# Design review of a minibinder against a Hyphomicrobiaceae Rieske domain protein

The target was a Rieske domain-containing protein from Hyphomicrobiaceae, and the sequence used may represent a single domain of it.

Target sequence: MAIPALPSALANAALDAASMRPQPGDLLVFMIGENQGETIAPSQVEVGARPILAYPMDPVTKTLRDGSRFNIIAVGRLDPSEIEDDTKPLSADGVVAYSAVCTHNGCIITENNDTHHEFVCNCHGSTFDVGNKGKIVVGPATRRLAILPLKLADGNVTVAADFDGRLGPPRE

The starting design was a helical minibinder of 65 residues: QPSRDDYYFFYSLVRAYQNNPENRRAIDRVLRRNGFDLAQIEELFSEDDVDFDALEAYLEELRQQ

Computed backbone of the complex, before any changes:
């Protein structure tokens, strides 16, 4: 039986796995805080709370996709009445997920506000309606956040597809 | 050399989470994966708070080198 591929090709594939975009079936794990590295359960995402920062993780290999900052995810949970019809199929039991990288200058998005359905970038106050595909509410950002489609699989919040939308600030 | 977007991203992460010692290791890990370390970013802080106008001026100066 022929021996498969060169070791350098396998090593490159392993490095690429950490830098790959989110993949269908990935779980979300806490990026920071006392639960860092643990899988996020739906019960841990409180309705209307500040976004939780997460990385996607391959559930088979346990590979954390932390090789690119553009894989950082802001996870929230909304009252179902705050989720628009077009956004609801991309959510899982009220849990929504977006790129955490602001489309203005690339700051990390860590805040929400009293509407409980808007994420706020604390660098310049750009505000995004996360019940409505991350559309801009207040600038200076001019482009929505990319949404990460989710589903429930065996009671877990699970990535359904790669980010929908362009990541990060404009290229100039 | 780090881009302007790199500095904004990591600066905002440090600003948001540096005050919790447990987060400090996590932040340092994220930074190191991207070629930074926490001490480099912290040198942009002179107080307990952060002036984004000063960050803009610093980044503009770097681009003119």
């Amino acid at each position: 039986m022929a021996i498969p591929a060169l070791p350098s090709a396998l090593a490159n594939a392993a490095l690429d796995a950490a830098s790959m975009r989110p993949q269908p079936g990935d779980l979300l794990v806490f990026m920071i805080g006392e639960n860092q590295g643990e899988t996020i359960a739906p019960s841990q995402v409180e309705v209307g709370a500040r976004p939780i920062l997460a990385y996607p993780m391959d559930p088979v290999t346990k590979t954390l996709r932390d090789g690119s900052r553009f894989n950082i995810i802001a996870v929230g949970r909304l009252d179902p009445s705050e989720i628009e019809d077009d956004t609801k199929p991309l959510s899982a039991d009220g849990v929504v997920a977006y790129s955490a990288v602001c489309t203005h200058n690339g700051c990390i998005i860590t805040e929400n506000n009293d509407t409980h359905h808007e994420f706020v970038c604390n660098c310049h106050g750009s505000t995004f309606d996360v019940g409505n595909k991350g559309k801009i509410v207040v600038g200076p950002a001019t482009r929505r956040l990319a949404i990460l489609p989710l589903k429930l699989a065996d009671g877990n919040v699970t990535v359904a597809a790669d980010f929908d939308g362009r990541l990060g600030p404009p290229r100039e | 050399q780090p881009s302007r977007d790199d500095y904004y991203f990591f600066y905002s992460l440090v600003r948001a989470y540096q005050n919790n010692p447990e987060n400090r290791r996590a932040i340092d890990r994220v930074l190191r994966r991207n070629g930074f370390d926490l001490a480099q970013i912290e040198e942009l802080f002179s107080e307990d708070d952060v002036d984004f106008d000063a960050l803009e001026a610093y980044l503009e100066e770097l681009r003119q080198q």

The site on the target consisted mostly of loops. One stretch ran from N105 to T110, with N122, C123 and H124 nearby. Other parts of the surface came from M31 to G33, from D66 to I72 and from the strand residue L53. All structures and outcomes described here were computed by modelling, and none was measured in a laboratory.

In the starting model, the binder's first helix lay along the target's N105 to T110 stretch. Binder D6 formed a salt bridge with target R69, and binder Y8, F9, S12, L13, R15, A16 and Y17 continued the contact face. The binder's second helix met target M31, I32, G33 and D66. Each design below was made from the best design so far and compared with it, and all substitutions were in the binder.

1. F9R/L13Q/A26L came out far behind the starting design in the prediction. Binder F9 had packed against target R69, I72 and I108, binder L13 against target I108, and binder A26 against target I32. The variant could not be placed on the target with confidence. Putting charged and polar groups around I108 probably spoiled a hydrophobic patch, and arginine would also have faced the like charge of target R69, but the three substitutions could not be judged separately.

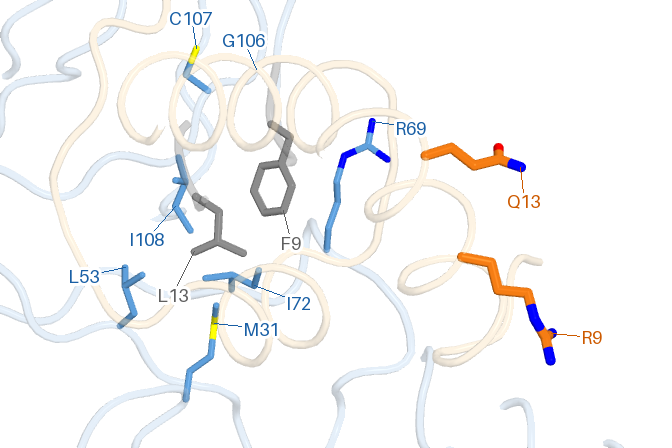
F9R and L13Q, laid onto the earlier pose near target R69, I72 and I108, with old side chains in gray, new ones in orange and target residues in blue. In every panel, a dashed line is a polar contact in that particular model; the text follows the consensus of the predictions, so the two can differ.

2. D5E/V30A finished about level with the starting design, which was kept. In the first helix, binder D5 had only grazed target R69, N105 and P169, whereas the longer glutamate packed against P169. In the second helix, binder V30 had rested on target M31, and the smaller alanine merely brushed M31 and Y55. A gain at one position may have offset a loss at the other, or neither may have mattered much.

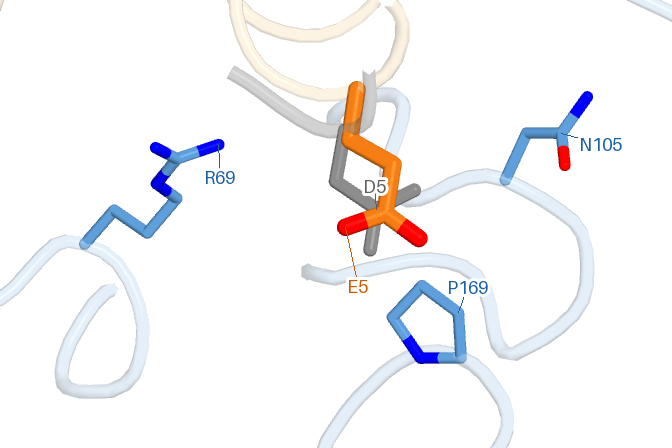
D5E beside target R69, N105 and P169.

3. With Y8L/N23M, the prediction put the design behind. Binder Y8 had lain against target N105, C107 and H124, while binder N23, in the second helix, had touched target I32 and hydrogen bonded to the backbone of G33. No reliable pose emerged for the variant. Leucine lacks the flat ring and hydroxyl that suit a partly polar surface, and methionine cannot reproduce an amide's hydrogen bonding, so either substitution could have been responsible.

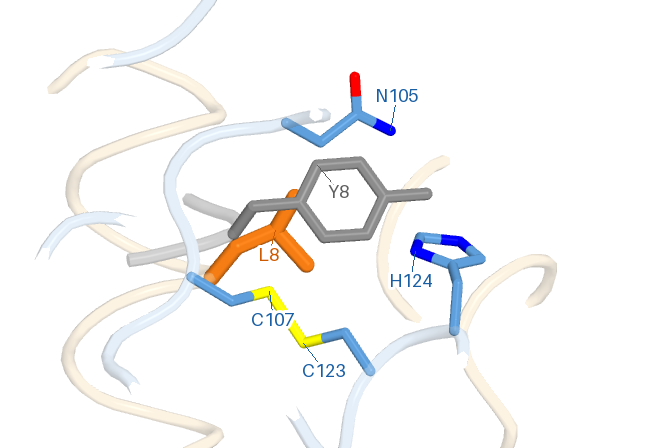
Y8L with target N105, C107, C123 and H124.

4. D5E/E56D came out ahead in the prediction and became the best design so far. Binder E5 again packed against target P169, which the aspartate had hardly reached. Position 56, in the fourth helix, stayed in faint contact with target H124 as either acid. A salt bridge also appeared between binder R4 and target E172. Both substitutions preserved charge and changed only reach, so a better fit at the edge of the site was a plausible explanation, although neither was tested alone.

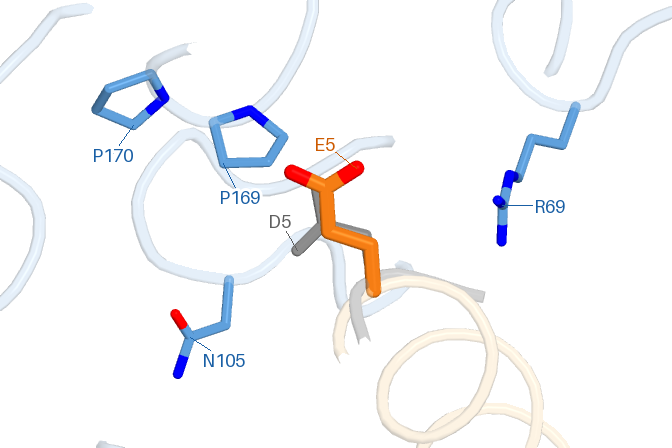
D5E near target R69, N105, P169 and P170.

5. F9K fell far behind the best design so far. The binder's phenylalanine had packed against target R69 and I108, and with lysine the model found no convincing pose. This single substitution showed how sensitive position 9 was. An aromatic ring can lie against both an arginine side chain and a branched hydrocarbon, whereas lysine probably gave up that broad surface while bringing a positive charge close to R69.

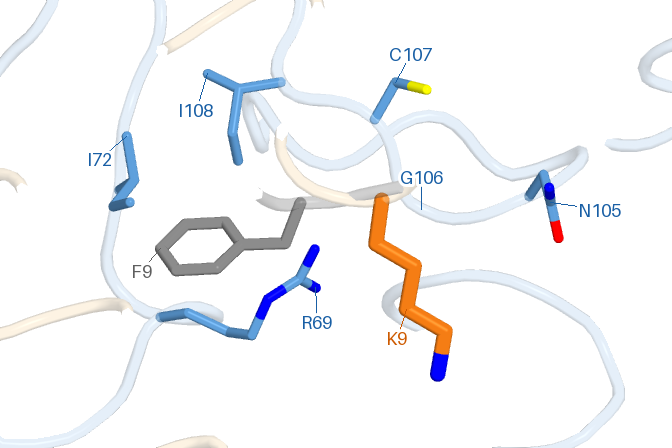
F9K among target R69, I72, G106 and I108.

6. F9W also came out behind, though by less than the lysine. In place of phenylalanine's packing on target R69 and I108, tryptophan touched R69, F70, V101, G106 and P169 and made a backbone-to-backbone hydrogen bond with I108. The binder shifted: its Y8 gained a hydrogen bond to target H124, its F10 met target R69 and its L13 met target M31. However, binder R4 lost its salt bridge to target E172, and binder E5 left target P169. The larger ring seemed to fit only by displacing the helix, and the added contacts did not make a better design.

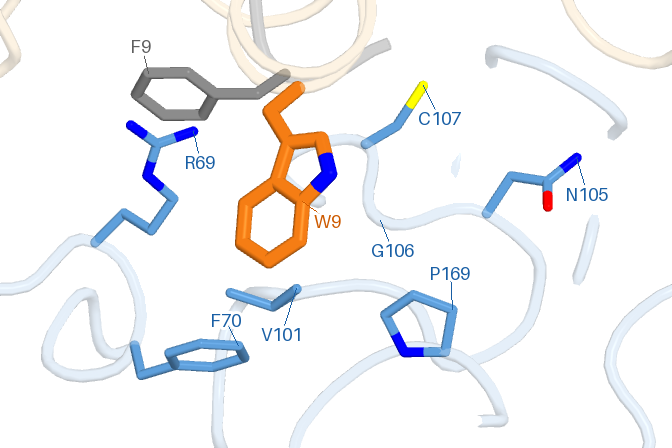
F9W among target R69, F70, V101, G106 and P169.

7. The prediction placed S12W far behind. Binder S12, in the middle of the first helix, had sat against target C107 and I108 and hydrogen bonded to the backbone of I108. The tryptophan variant had no dependable pose. A serine that reaches the target's main chain implies a very close approach, so the bulky ring probably held the two surfaces apart as well as removing the hydroxyl.

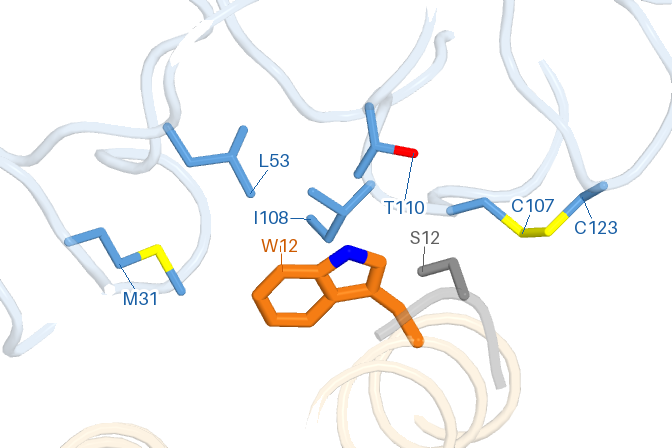
S12W near target C107, I108, T110 and C123.

8. L13Y left the design far behind in the prediction. One helical turn beyond F9, binder L13 had packed against target I108, a simple match of two aliphatic side chains. With tyrosine there, the binder's placement became uncertain. The longer, rigid ring and its polar tip were probably a poor fit for the space that leucine had filled.

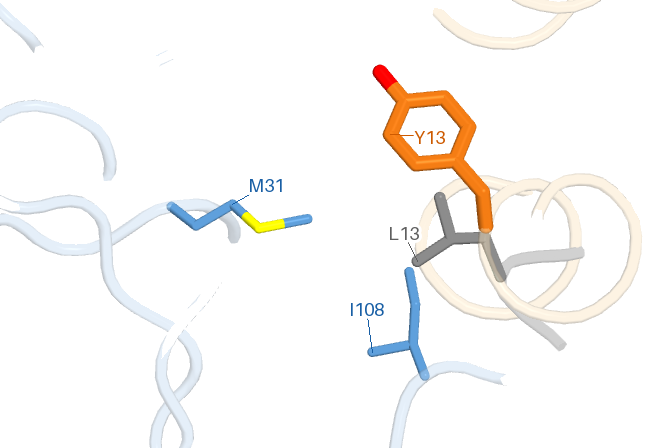
L13Y beside target M31 and I108.

9. D56G came out behind the best design so far. Binder D56 had made only light contact with target H124, and glycine made no lasting contact at all. Binder E22 gained packing against target E34, but the salt bridge from binder R4 to target E172 disappeared. The aspartate may have helped to position the binder despite its slight contact, and glycine's flexibility may also have loosened the fourth helix.

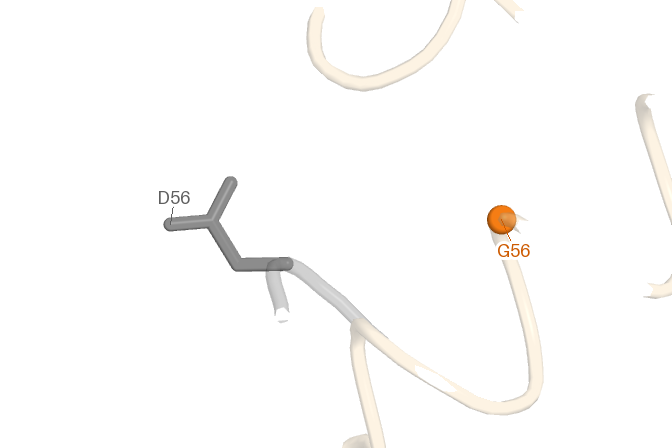
D56G, with the old binder laid onto the new pose and no target residue close enough to be drawn.

10. For E5D/P21E/A57R, the predicted result was far behind. Shortening binder residue 5 exchanged its packing on target P169 for glancing contacts with R69, N105 and P169. Binder R4 again lost target E172, while binder R29 gained a hydrogen bond to target Q36. Positions 21 and 57, in the second and fourth helices, had no consistent target contact before or after. The result was compatible with a preference for glutamate at position 5, but these modest contact changes did not explain so large a drop.

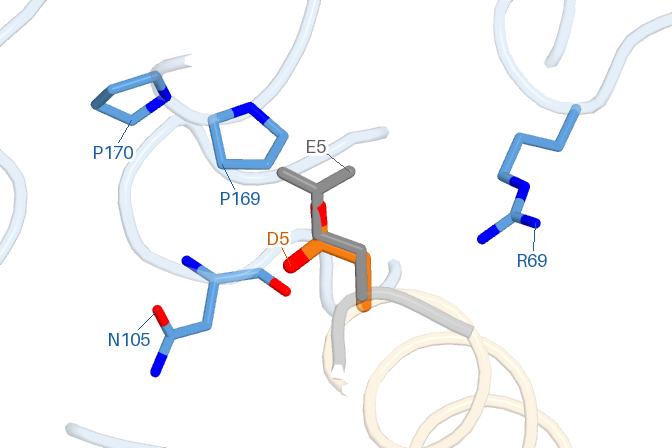
E5D near target R69, N105, P169 and P170.

11. F9Q/N23S/A26E likewise ended far behind. Binder F9 had covered target R69 and I108, binder N23 and A26 had both rested on target I32, and N23 had also bonded to the backbone of target G33. The model could not settle on a pose for the variant. Polar replacements probably weakened the hydrophobic packing of both helices at once. This fitted the earlier results at position 9, without isolating the glutamine's effect.

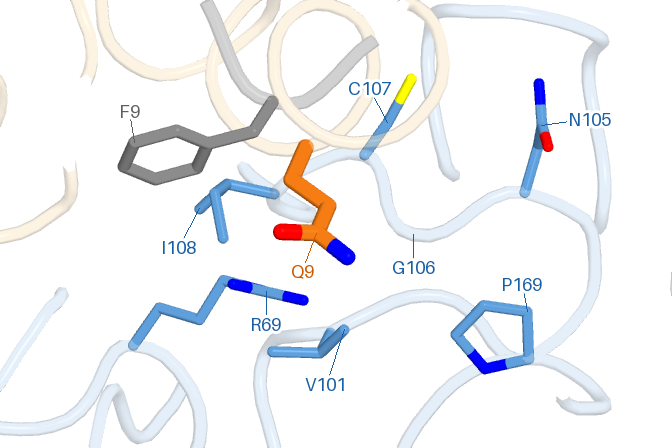
F9Q among target R69, G106, C107 and I108.

12. D56S came out behind in the prediction. Like glycine, serine lost the aspartate's faint contact with target H124. The pose moved, binder R33 gained a hydrogen bond to the backbone of target D66, and the salt bridge between binder R4 and target E172 was lost once more. Because two small neutral residues had now fared similarly, the reach or charge of the aspartate looked a likelier explanation than glycine's flexibility alone.

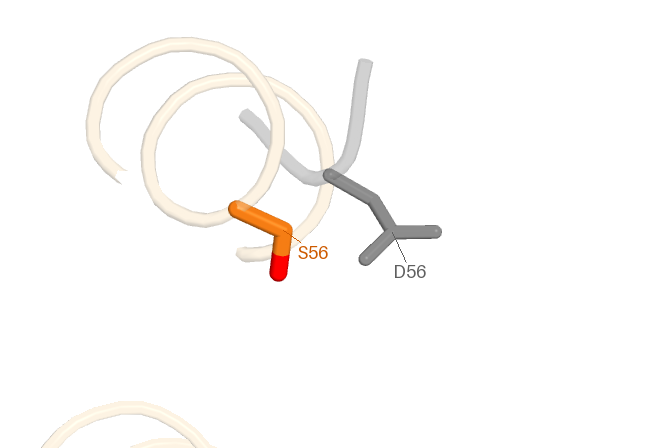
D56S, shown by laying the old binder onto the new pose, with no target residue near enough to appear.

13. A16L moved far ahead in the prediction and was carried forward as the best design so far. Toward the end of the first helix, binder A16 had touched only target T110, whereas leucine packed against both T110 and I32. The neighbouring binder Y17 gave up its contacts with target I32, L53 and T110, evidently at no net cost. Leucine favors helices and offers a branched nonpolar surface, and it probably filled this hydrophobic part of the site better than the alanine and tyrosine had together.

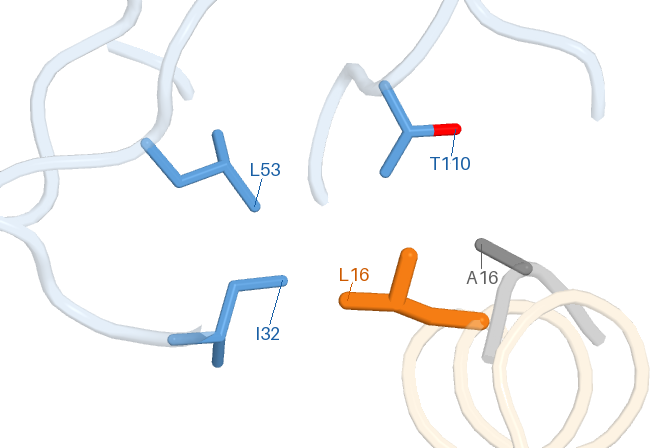
A16L beside target I32, L53 and T110.

14. Y8R dropped far behind the new best design so far. The binder's tyrosine had packed against target N105, C107 and H124, and the arginine variant yielded no trustworthy pose. Arginine is long and can donate hydrogen bonds, but it is also flexible and charged. Together with the earlier design containing Y8L, this suggested that the surface favored a neutral aromatic ring.

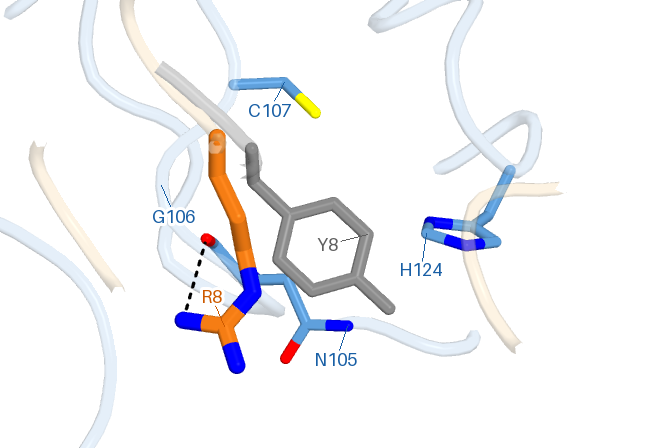
Y8R with target N105, G106, C107 and H124.

15. D6Q/L16W/V30M came out far behind as well. Binder D6 had formed the salt bridge to target R69, binder L16 had packed on target I32 and T110, and binder V30 had packed on target M31. The variant's position on the target was unresolved. Glutamine removed the complementary charge, and the two larger side chains may have crowded the area around target M31 and I32. Any of the three could have contributed.

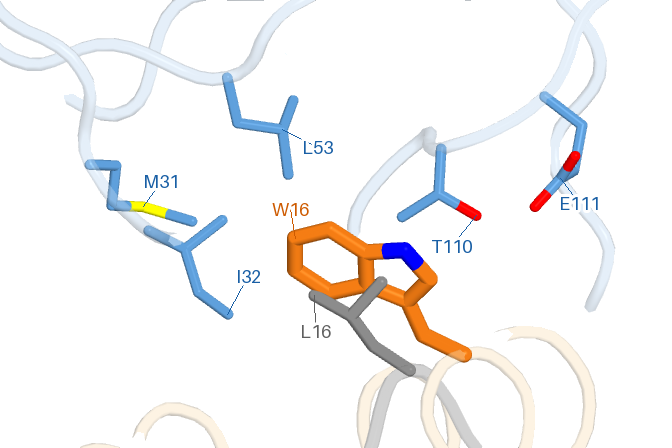
L16W near target M31, I32, L53 and T110.

16. The prediction put F10L/N23L behind. Binder position 10 had no persistent target contact as either residue. At position 23, asparagine's packing on target I32 and hydrogen bond to G33 gave way to a leucine that only skimmed both. As the pose shifted, binder Y11, S12 and R29 gained contacts with target C123, I108 and Q36, respectively. Binder R15 lost its hydrogen bond to the backbone of target N122, and binder L16 left target I32. Giving up backbone hydrogen bonds without firm packing by the new leucine may have been the cost.

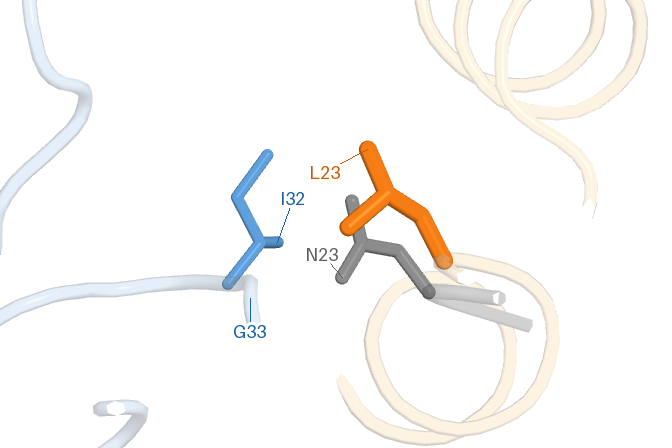
N23L beside target I32 and G33.

17. D37S came out behind the best design so far. Binder residue 37 lay in a loop and did not contact the target steadily as either aspartate or serine. The contacts offered no explanation. An effect on the loop's shape or on the binder's overall charge was possible, but remained conjecture.

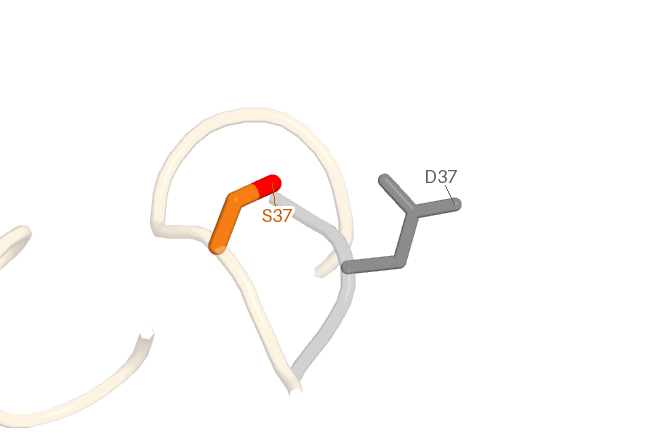
D37S, with no target residue close enough to be drawn.

18. F10M/N23L/L44A came out ahead in the prediction, and all three substitutions were kept. Binder L23 could not make the asparagine's hydrogen bond to target G33, but this time it packed against target I32. The pose shifted, and binder L16 lost I32 while keeping target T110. Neither position 10 nor position 44, in the third helix, was in steady contact with the target before or after. Since N23L had also appeared in design 16, it could not take the credit alone. M10 and A44 may have adjusted the helix bundle so that the leucine sat better.

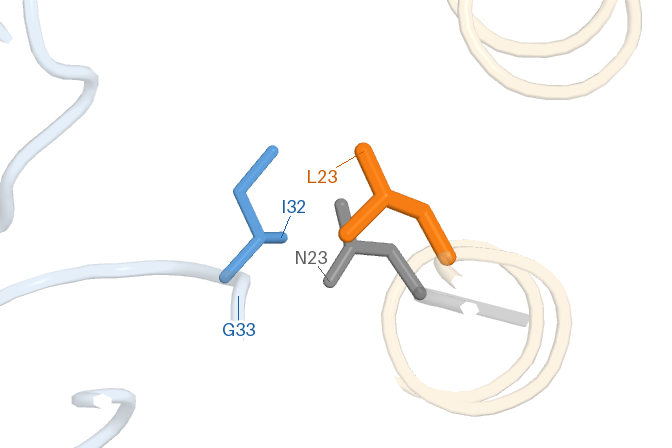
N23L next to target I32 and G33.

19. R15E finished behind in the prediction and was not kept. Binder R15, in the first helix, had hydrogen bonded to the backbone of target N122, which glutamate scarcely reached. Binder Y11 and S12 gained packing on target C123 and I108, but binder F9 lost target I72 and binder L23 lost target I32. Glutamate is shorter than arginine and cannot normally donate a hydrogen bond, so losing this tether probably let the binder settle less favorably.

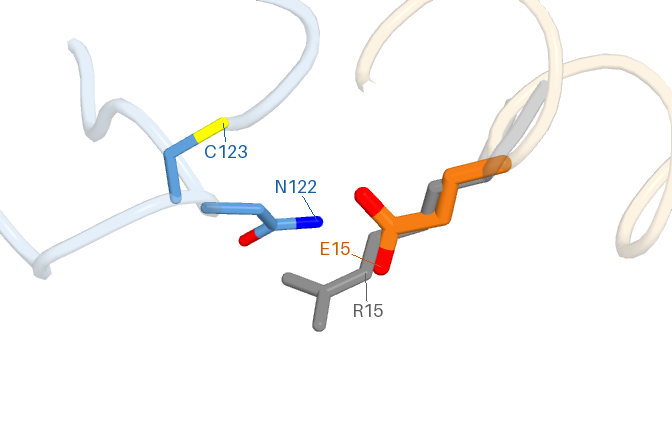
R15E beside target N122 and C123.

The best design overall was design 18, which carried D5E/F10M/A16L/N23L/L44A/E56D. It came out far ahead of the starting design in the prediction, and its interface was modelled with confidence.

Final sequence: QPSREDYYFMYSLVRLYQNNPELRRAIDRVLRRNGFDLAQIEEAFSEDDVDFDALDAYLEELRQQ

In the final model, binder Y8 hydrogen bonded to target N105, binder D56 hydrogen bonded to target H124, and binder F52 packed against target C123. The salt bridge between binder R4 and target E172 was not among the final contacts.

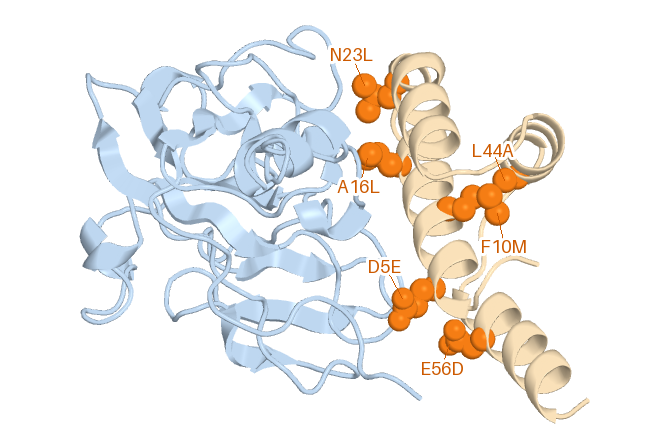
The whole final complex, with the target in pale blue, the binder in pale orange and the side chains that differ from the start as orange spheres.

Against this target, the predictions favored a closely fitted first helix. Its core was tyrosine at binder position 8 against target N105, C107 and H124, phenylalanine at 9 against target R69, I72 and I108, a small serine at 12 reaching the I108 backbone, and leucine at 13 against I108. Leucine at 16, by target T110, gave the clearest gain from a single substitution. Around this core, the predictions favored arginine at binder position 15 for the target's N122 backbone and aspartate at 56 near target H124.

Support was less direct for binder E5 on target P169, for the salt bridges from binder D6 to target R69 and binder R33 to target D66, and for nonpolar binder L23, A26 and V30 over target M31 and I32. The predictions disfavored positive charge at binder positions 8 and 9, larger rings at 9, 12 and 13, charge reversal at 15, and small neutral residues at 56. They also argued against assuming that extra contacts always help, or that residues away from the interface, such as binder D37, can be changed freely.